Mutating a helical minibinder against a colicin D domain

The chemical problem at this site was to fit one binder to a mixed surface, where hydrocarbon side chains lay among charges of both signs and the exposed backbone of loops. Burying hydrocarbon is generally favorable, whereas a polar group that gives up water needs a new partner. The target was a colicin D domain-containing protein from Haloferacaceae, possibly just one domain of it, and the binder had 69 residues in three helices. All structures were modeled, and the binding outcomes were predicted from them rather than measured.

Target sequence: MGDRHRNSGASTPEKFKHASDFGVSGSWNKENKQKFKRALIDHITDSDTIVIDGTYHNKPVIHLFNTVTNNNVITSQSGEFISGWALSEDQKKHITTTGDL

Starting binder: SFFFDILKENPNKSEEEYVKLFKKKFEEEIAEIKKETGDKEKIKKLRRKQRKLIRFLKFILRFLDSIDQ

Modelled complex:
């Protein structure tokens, strides 16, 4: 919960619903947004993170998949953050074989 | 990471301003090599690294901006 279209507040957008998979827990505030940004940059720059060109909901995207943590970060082809979470084994099989989620 | 530390130390800069900052750091290192040895192959490798890191910097900046949207 955190969609800007909801009356739960503008501070918890959909993009951040899986922040705990990246080690960021607690209230969704300025401090935790900065922790999430750092965690995502650490993910992207990690030597175990590989780039997979594929799809997400039938749209072309880039998967930045870490083979050690099983976290995946999805960006548009221009690099805009879409979502990220720790993949299930089935999801991991899909992106590493077809690039599709 | 190196990029995040620079962004933290130099907040609220435009993409163009960050690109200039990173390029300046590379030019300083290249000038040092020219002064000490003039090793053309080392300079050539550093220029390739510069181009790759500038491309990656632009990706990181756009990625971070998209999180704030």
């Amino acid at each position: 919960m955190g969609d800007r279209h909801r009356n739960s507040g503008a501070s918890t957008p959909e993009k951040f619903k899986h922040a705990s998979d990246f080690g960021v827990s607690g209230s969704w505030n300025k401090e935790n947004k900065q922790k999430f940004k750092r965690a995502l940059i650490d993910h992207i720059t990690d030597s175990d993170t590989i780039v997979i060109d594929g799809t997400y909901h039938n749209k072309p995207v880039i998967h930045l998949f870490n083979t050690v943590t099983n976290n995946n970060v999805i960006t548009s082809q221009s690099g805009e953050f879409i979502s990220g979470w720790a993949l299930s084994e089935d999801q991991k099989k899909h992106i590493t074989t077809t690039g599709d989620l | 990471s190196f990029f995040f530390d620079i962004l933290k130390e130099n907040p609220n800069k435009s993409e163009e301003e960050y690109v200039k900052l990173f390029k300046k750091k590379f030019e300083e290192e290249i000038a040092e090599i020219k002064k000490e040895t003039g090793d053309k192959e080392k300079i050539k490798k550093l220029r390739r690294k510069q181009r790759k890191l500038i491309r990656f910097l632009k990706f990181i900046l756009r990625f971070l901006d998209s999180i704030d949207q």

Target residues are always identified as such below; all others belong to the binder.

1. The first change was F4H/I60V/D68F, and the predicted hold on the target was looser. F4 in helix 1 had rested against target R38 and I41. In helix 3, I60 had touched target I41, and D68 had formed salt bridges with target K33 and K37. The mutant could not be placed reliably, so lost hydrophobic cover and charge pairing were only plausible causes. The starting sequence remained the working design.

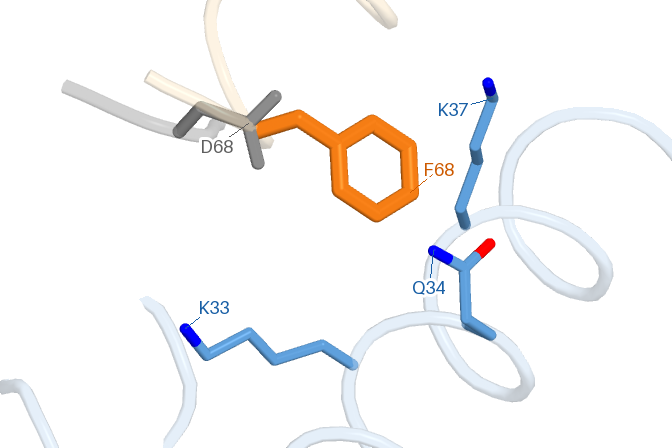
D68F near target K33, Q34 and K37, with the old side chain gray, the new one orange and target residues blue. In every panel, a dashed line is a polar contact in that particular model; only those that persist from model to model count as bonds in the text.

2. When F4L/F63M was introduced, the predicted complex was tighter, and this became the working design. L4 lay against target T45 instead of R38 and I41. M63 kept the ring's contacts with target L40, I44, T75 and F81, gave up target I41 and V73, and formed a main-chain hydrogen bond with target G79. F59 also gained target I62, L64 and T75. Flexible methionine may have seated helix 3 better, though its effect could not be separated from that of L4.

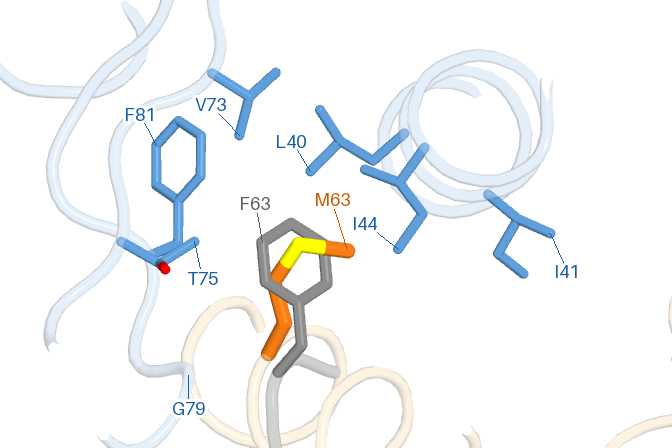
F63M among target L40, I41, I44, V73, T75, G79 and F81.

3. M63H/L64N seemed to diminish the predicted affinity. M63 had occupied the hydrophobic patch around target L40, I44 and F81, with L64 against target K37 and I41. In a different pose, H63 made a backbone hydrogen bond with target K37, and N64 bonded to target Q34 and K37. These polar contacts probably did not repay the lost hydrophobic burial.

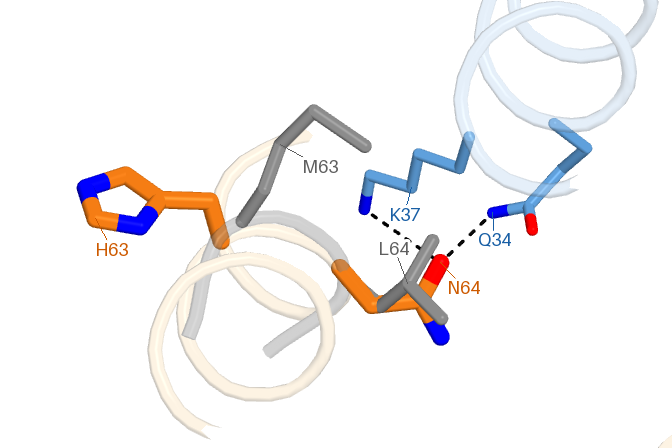
M63H/L64N near target Q34 and K37, with the old binder overlaid on the new pose.

4. Against the working design, L4H/L53F/F59L won on predicted affinity and was carried forward. H4 stayed against target T45 and added a hydrogen bond to target D42, which a leucine side chain cannot make. The smaller L59 traded target L64 for Q77, while F56 gained target V51 and L64. Position 53 had no stable contact before or after. The new bond and the repacking of helix 3 could each have helped.

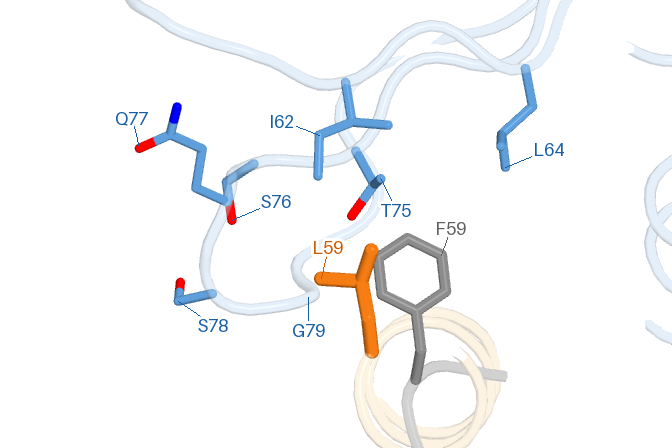
F59L beside target I62, L64 and T75 through G79.

5. The H4L/R62N variant was a keeper, predicted to bind better. The pose shifted, and position 4 left target D42 and T45 to lie against target K37, R38 and I41, where leucine could exploit the hydrocarbon stems of the basic side chains. Nearby, S1 hydrogen-bonded to target D42 and D5 paired with target R38. N62 kept arginine's contact with target G79 and added a hydrogen bond to the backbone of target S78, a natural partner for an amide.

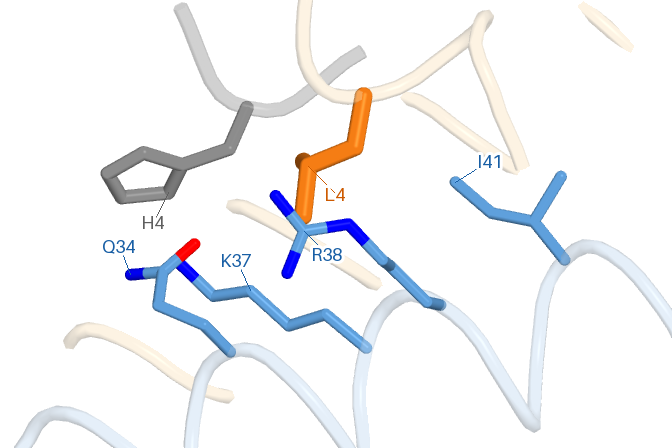
H4L near target Q34, K37, R38 and I41, with the old binder overlaid on the new pose.

6. When L4T/D68N was modeled, the complex was greatly destabilized. T4 retained target I41 and hydrogen-bonded to target T45, but no longer covered target K37 and R38. Neutral N68 only grazed target K37, where aspartate had made a salt bridge. The shifted binder also lost the pairing of D5 with target R38, suggesting that both helices had lost purchase on the basic patch.

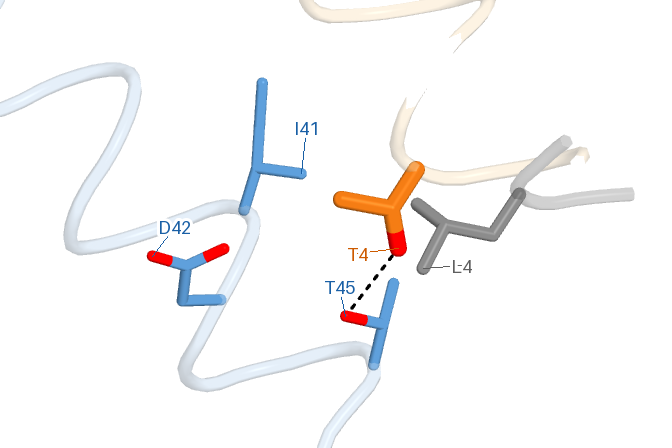
L4T near target I41, D42 and T45, with the old binder overlaid on the new pose.

7. With K49Q/I67W/D68A, the predicted hold on the target was far looser. I67 had nestled among target F16, K33, K37 and F81; tryptophan, perhaps too bulky for that niche, lay against target R38 instead. A68 could not pair with target K37. Earlier in helix 3, Q49 lost lysine's hydrogen bond to target T45, so all three positions had surrendered their original partners.

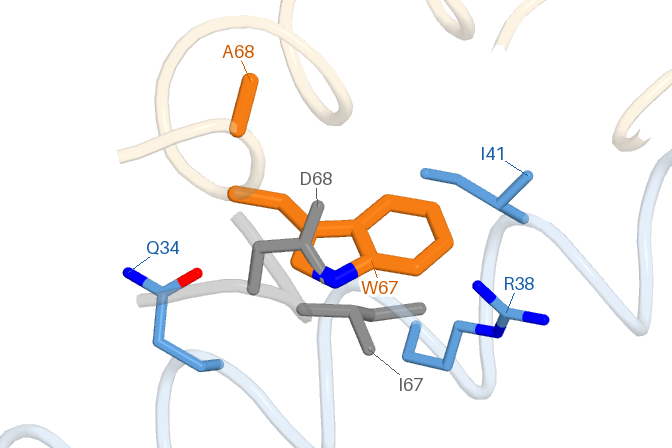
I67W/D68A near target Q34, R38 and I41, with the old binder overlaid on the new pose.

8. Introducing S1D/K35V/I67L made the predicted complex weaker. At the amino terminus, D1 lost serine's hydrogen bond to target D42, an unsuitable partner for another acid, and the bridge from D5 to target R38 also disappeared. L67 kept target K37 and F81 but lost target F16 and K33, possibly because leucine branches farther from the backbone. Position 35, in helix 2, had no lasting target contact in either form.

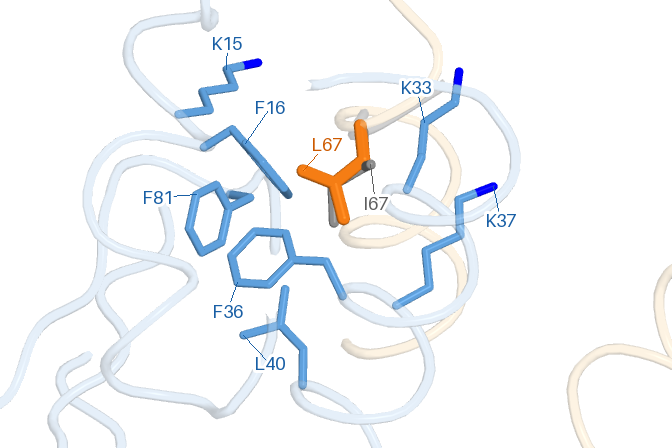
I67L among target K15, F16, K33, F36, K37, L40 and F81.

9. K8R/S66T/D68E appeared to diminish the computed affinity sharply. The local contacts did not explain this: T66 preserved serine's interactions with target E80 and F81, E68 kept the bridge to target K37 and bonded to target Q34, and R8 in helix 1 gained a bridge to target D42. However, R8 remained beside the like-charged target R38, and the pose shifted. The cost may have lain in pulling S1, F3 and L4 away from target D42, I41 and K37, respectively.

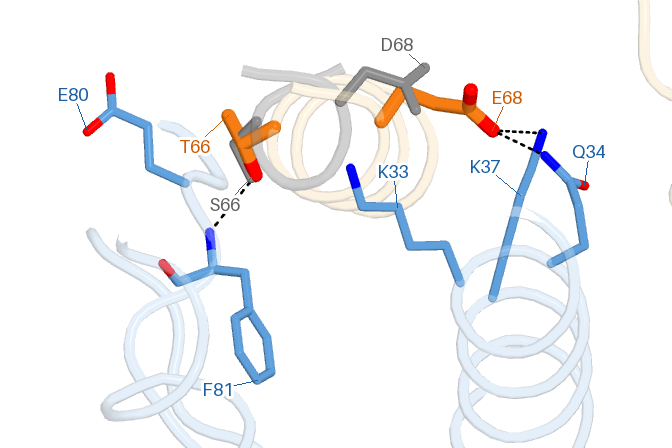
S66T/D68E beside target K33, Q34, K37, E80 and F81.

10. Compared with the working design, K49S/N62R lost heavily on predicted affinity. The short S49 no longer reached target T45, and R62 touched target G79 without asparagine's hydrogen bond to target S78. These polar links may have helped position the binder, since the pose shifted and L4 moved from target K37 toward T45.

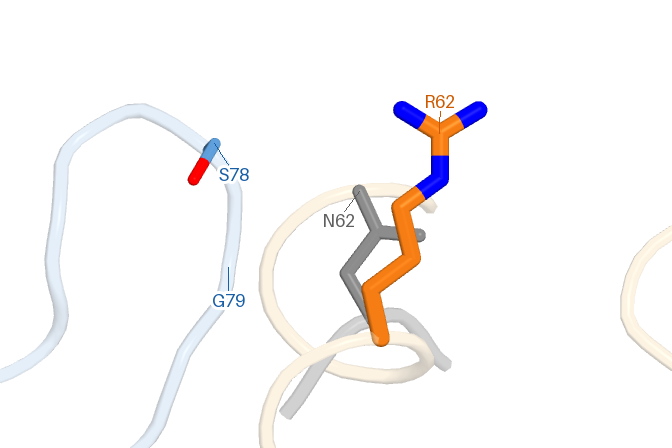
N62R beside target S78 and G79.

11. The K49H/L64M variant was one to drop, predicted to bind far worse. H49 leaned on target T45 without lysine's hydrogen bond, while M64 touched target K37 and I41 just as leucine had. Elsewhere, S1 lost target D42 and I67 gained target W28. The missing hydrogen bonds may have contributed, but these modest changes hardly explained so large a loss.

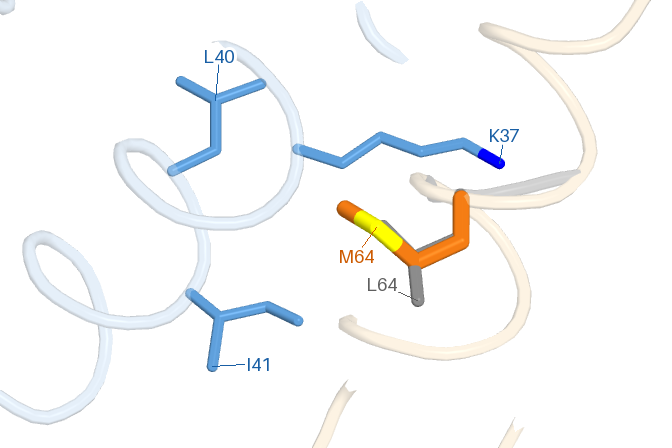
L64M beside target K37, L40 and I41.

12. When K8R/I67A was modeled, the complex was strongly destabilized. Alanine retained only target F16 from the niche that isoleucine had filled, giving up target K33, K37 and F81. R8 merely brushed target Q34, and K49 lost its bond to target T45. An underfilled niche was a likely contributor, although K8R could have shared the blame.

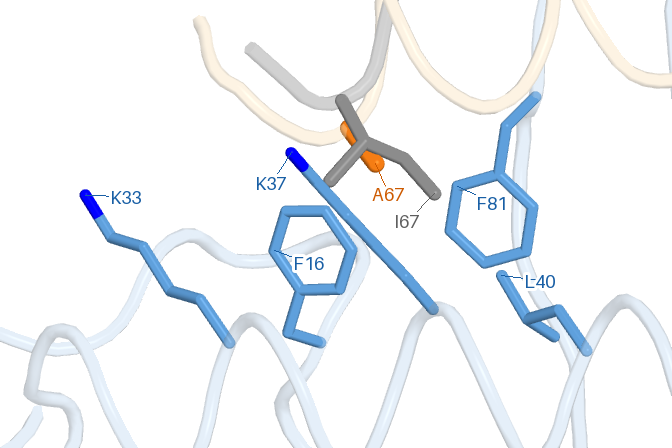
I67A among target F16, K33, K37, L40 and F81.

13. The next change was L4F/L7K/I67L, and the expected grip on the target was looser. F4 kept leucine's partners and added target Q34, while position 7 had no persistent contact before or after. L67 exchanged target F16 and K33 for K15. The links from S1 to target D42 and from D5 to target R38 were lost, so wider contact at position 4 may have come at its neighbors' expense.

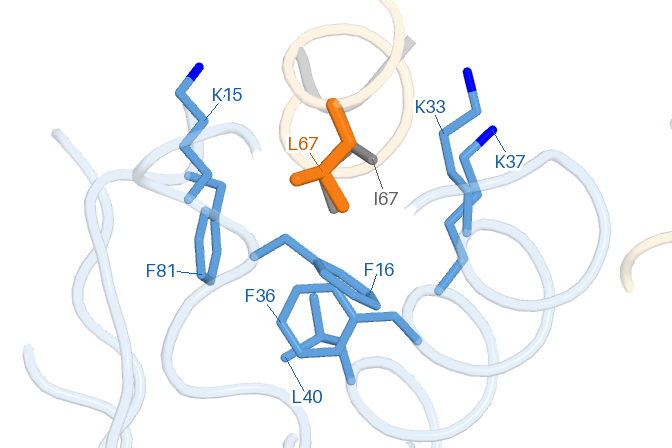
I67L near target K15, F16, K33, F36, K37, L40 and F81.

14. Once F3I/K52P was introduced, the predicted complex was much weaker. K52 had lain against target T45 and hydrogen-bonded to the backbone of target I44, D46 and T49, where a target helix ends. Proline made none of these contacts and may also have distorted helix 3, since it lacks a backbone amide hydrogen. In helix 1, I3 lost the ring's contact with target I41.

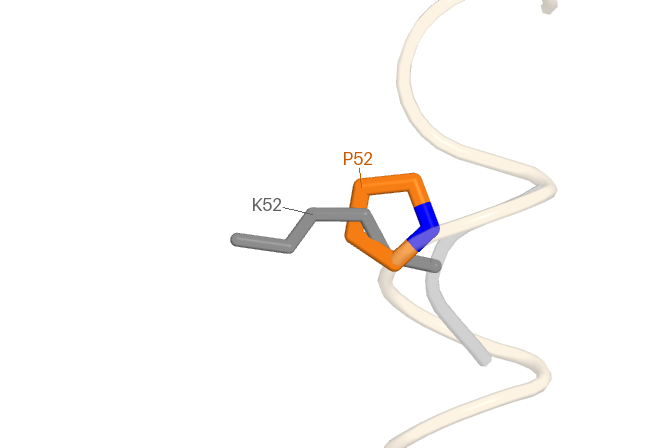
K52P with the old binder overlaid on the new pose and no target residue near enough to draw.

15. S1N/F53L/I67L seemed to leave the predicted affinity about intact, and was not carried forward. N1 lost serine's bond to target D42, L53 kept target T45 but released target I41, and L67 held only target K37 and F81. D68 gained a bridge to target K33, but it had done so in designs 8 and 13 too, so that alone could not explain the tie. Leucine at 67 was apparently tolerable in some combinations.

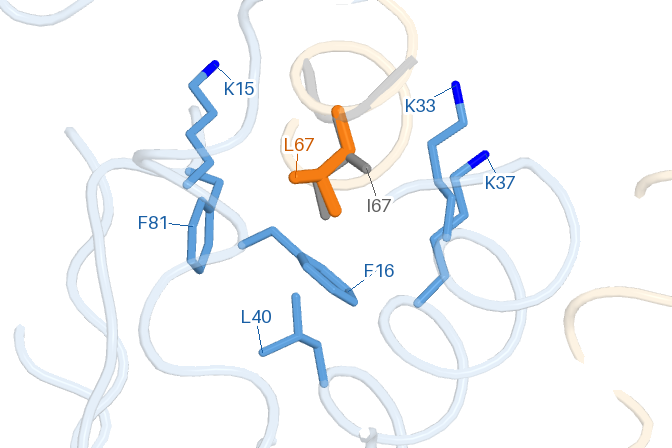
I67L beside target K15, F16, K33, K37, L40 and F81.

16. Against the working design, N62T/M63D lost by a wide margin on predicted affinity. T62 let go of target S78 and G79. In the shifted pose, D63 made a backbone hydrogen bond with target K37 and abandoned target L40, I44, G79 and F81. A carboxylate is costly to bury among hydrophobic side chains, which probably drove it from the patch that histidine had also left.

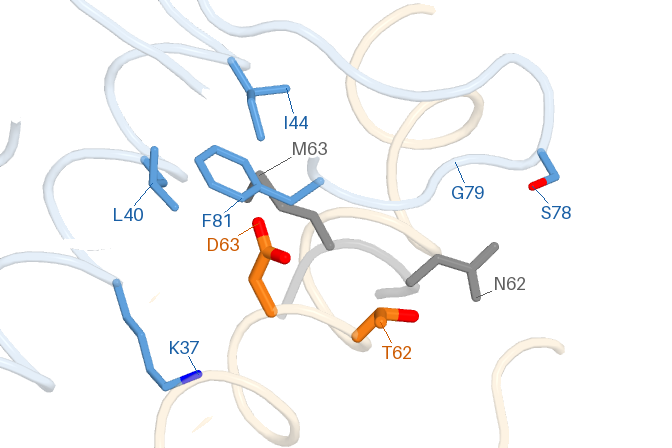
N62T/M63D near target K37, L40, I44, S78, G79 and F81.

17. The F3I/M63I/I67F variant was discarded, with far worse predicted binding. F3 had touched target I41, while M63 and I67 had both met target F81. No trustworthy arrangement emerged for the mutant, so its contacts offered no explanation. Since every replacement was hydrophobic, shape presumably mattered as well as greasiness.

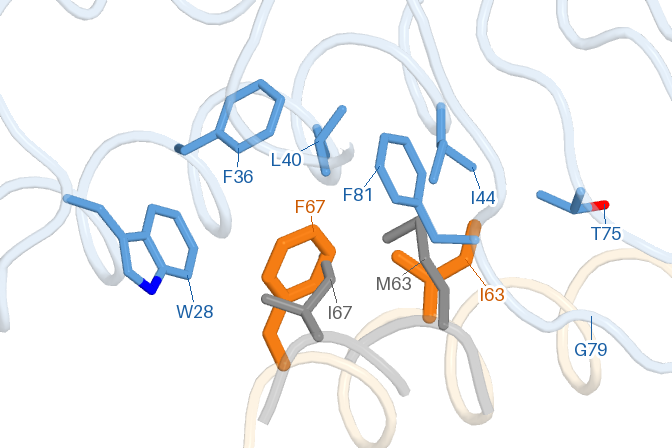
M63I/I67F with target W28, F36, L40, I44, T75, G79 and F81.

18. When F3T/K8E/E28K was modeled, the complex was stabilized, and this became the working design. K8 had sat near the positive target R38; E8 removed that like-charge pairing and hydrogen-bonded to target Q34. T3 scarcely reached target I41, the ring's former partner, and position 28 in helix 2 had no regular contact either way. L4 gained target Q34, and D68 added a bridge to target K33. Relief of repulsion was a plausible cause, though K8E was never tried alone.

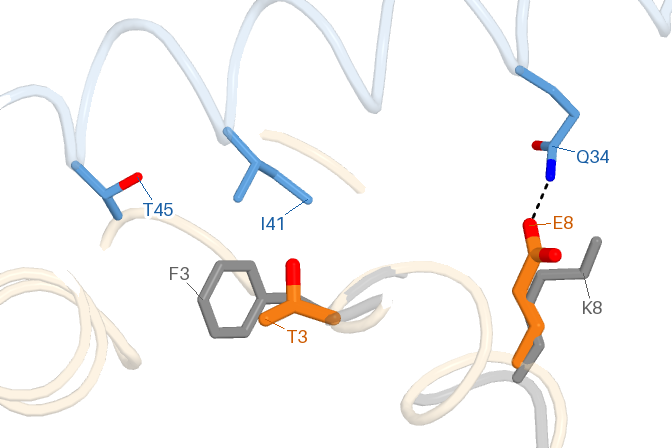
F3T/K8E near target Q34, I41 and T45.

19. With K49R/K52R, the predicted hold was neither appreciably tighter nor looser, and the working design stood. R49 kept the hydrogen bond to target T45 and added a salt bridge to target D42. R52 kept lysine's backbone bonds to target D46 and T49 and added others to target I44 and T45. Either long, basic side chain seemed adequate, with the extra bonds perhaps offset by the cost of shedding water.

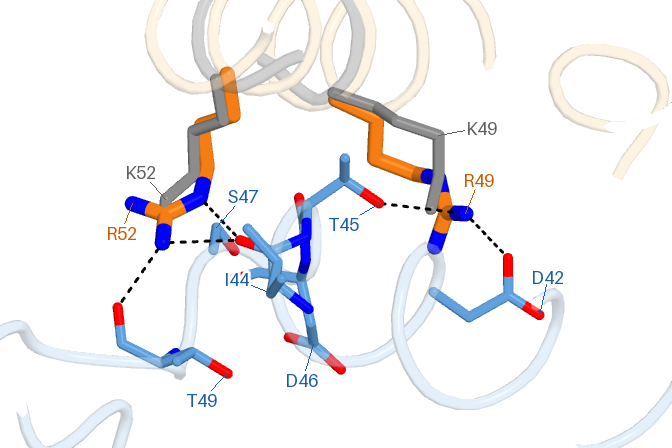
K49R/K52R beside target D42, I44, T45, D46, S47 and T49.

The best design overall was design 18, which had accumulated F3T/F4L/K8E/E28K/L53F/F59L/R62N/F63M. It was predicted to bind far better than the starting binder, and its interface was modeled with confidence.

Final binder: SFTLDILEENPNKSEEEYVKLFKKKFEKEIAEIKKETGDKEKIKKLRRKQRKFIRFLKLILNMLDSIDQ

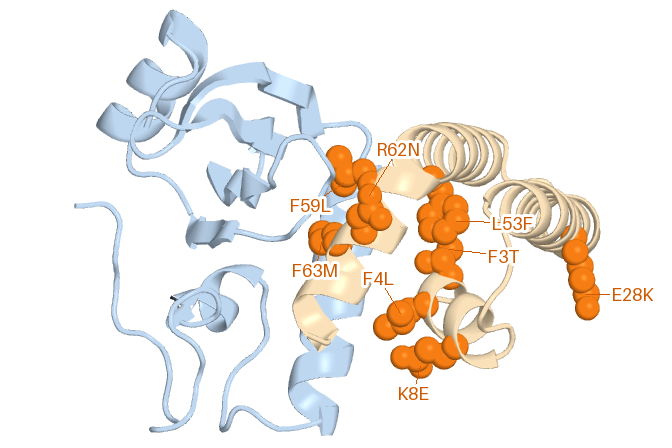
The whole final complex, with the target pale blue, the binder pale orange and side chains that differ from the start as orange spheres.

Because mutations always came in groups, preferences at single positions remained inferences. The predictions favored a hydrophobic face on helix 3, with F53, F56, I60 and L64 along the target helix bearing I41 and I44, and L59 against target G79. Within that face they favored flexible methionine at 63, against target L40, I44 and F81, and a medium aliphatic residue at 67, with isoleucine retained and leucine sometimes tolerated. From helix 1, leucine at 4 covered target K37, R38 and I41, although histidine also served in an earlier pose.

Around this core, the predictions favored acidic residues toward the target's basic patch: D5 for target R38, E8 near target Q34, and D68 for target K33 and K37. They favored lysine or arginine at 49 and 52 to reach target T45 and the adjoining backbone, and the small polar N62 and S66 for the backbone of target S78 and F81. They disfavored designs with histidine or aspartate at 63, alanine or aromatic rings at 67, proline at 52, shorter side chains at 49, arginine at 8, or any of the replacements tried for D68.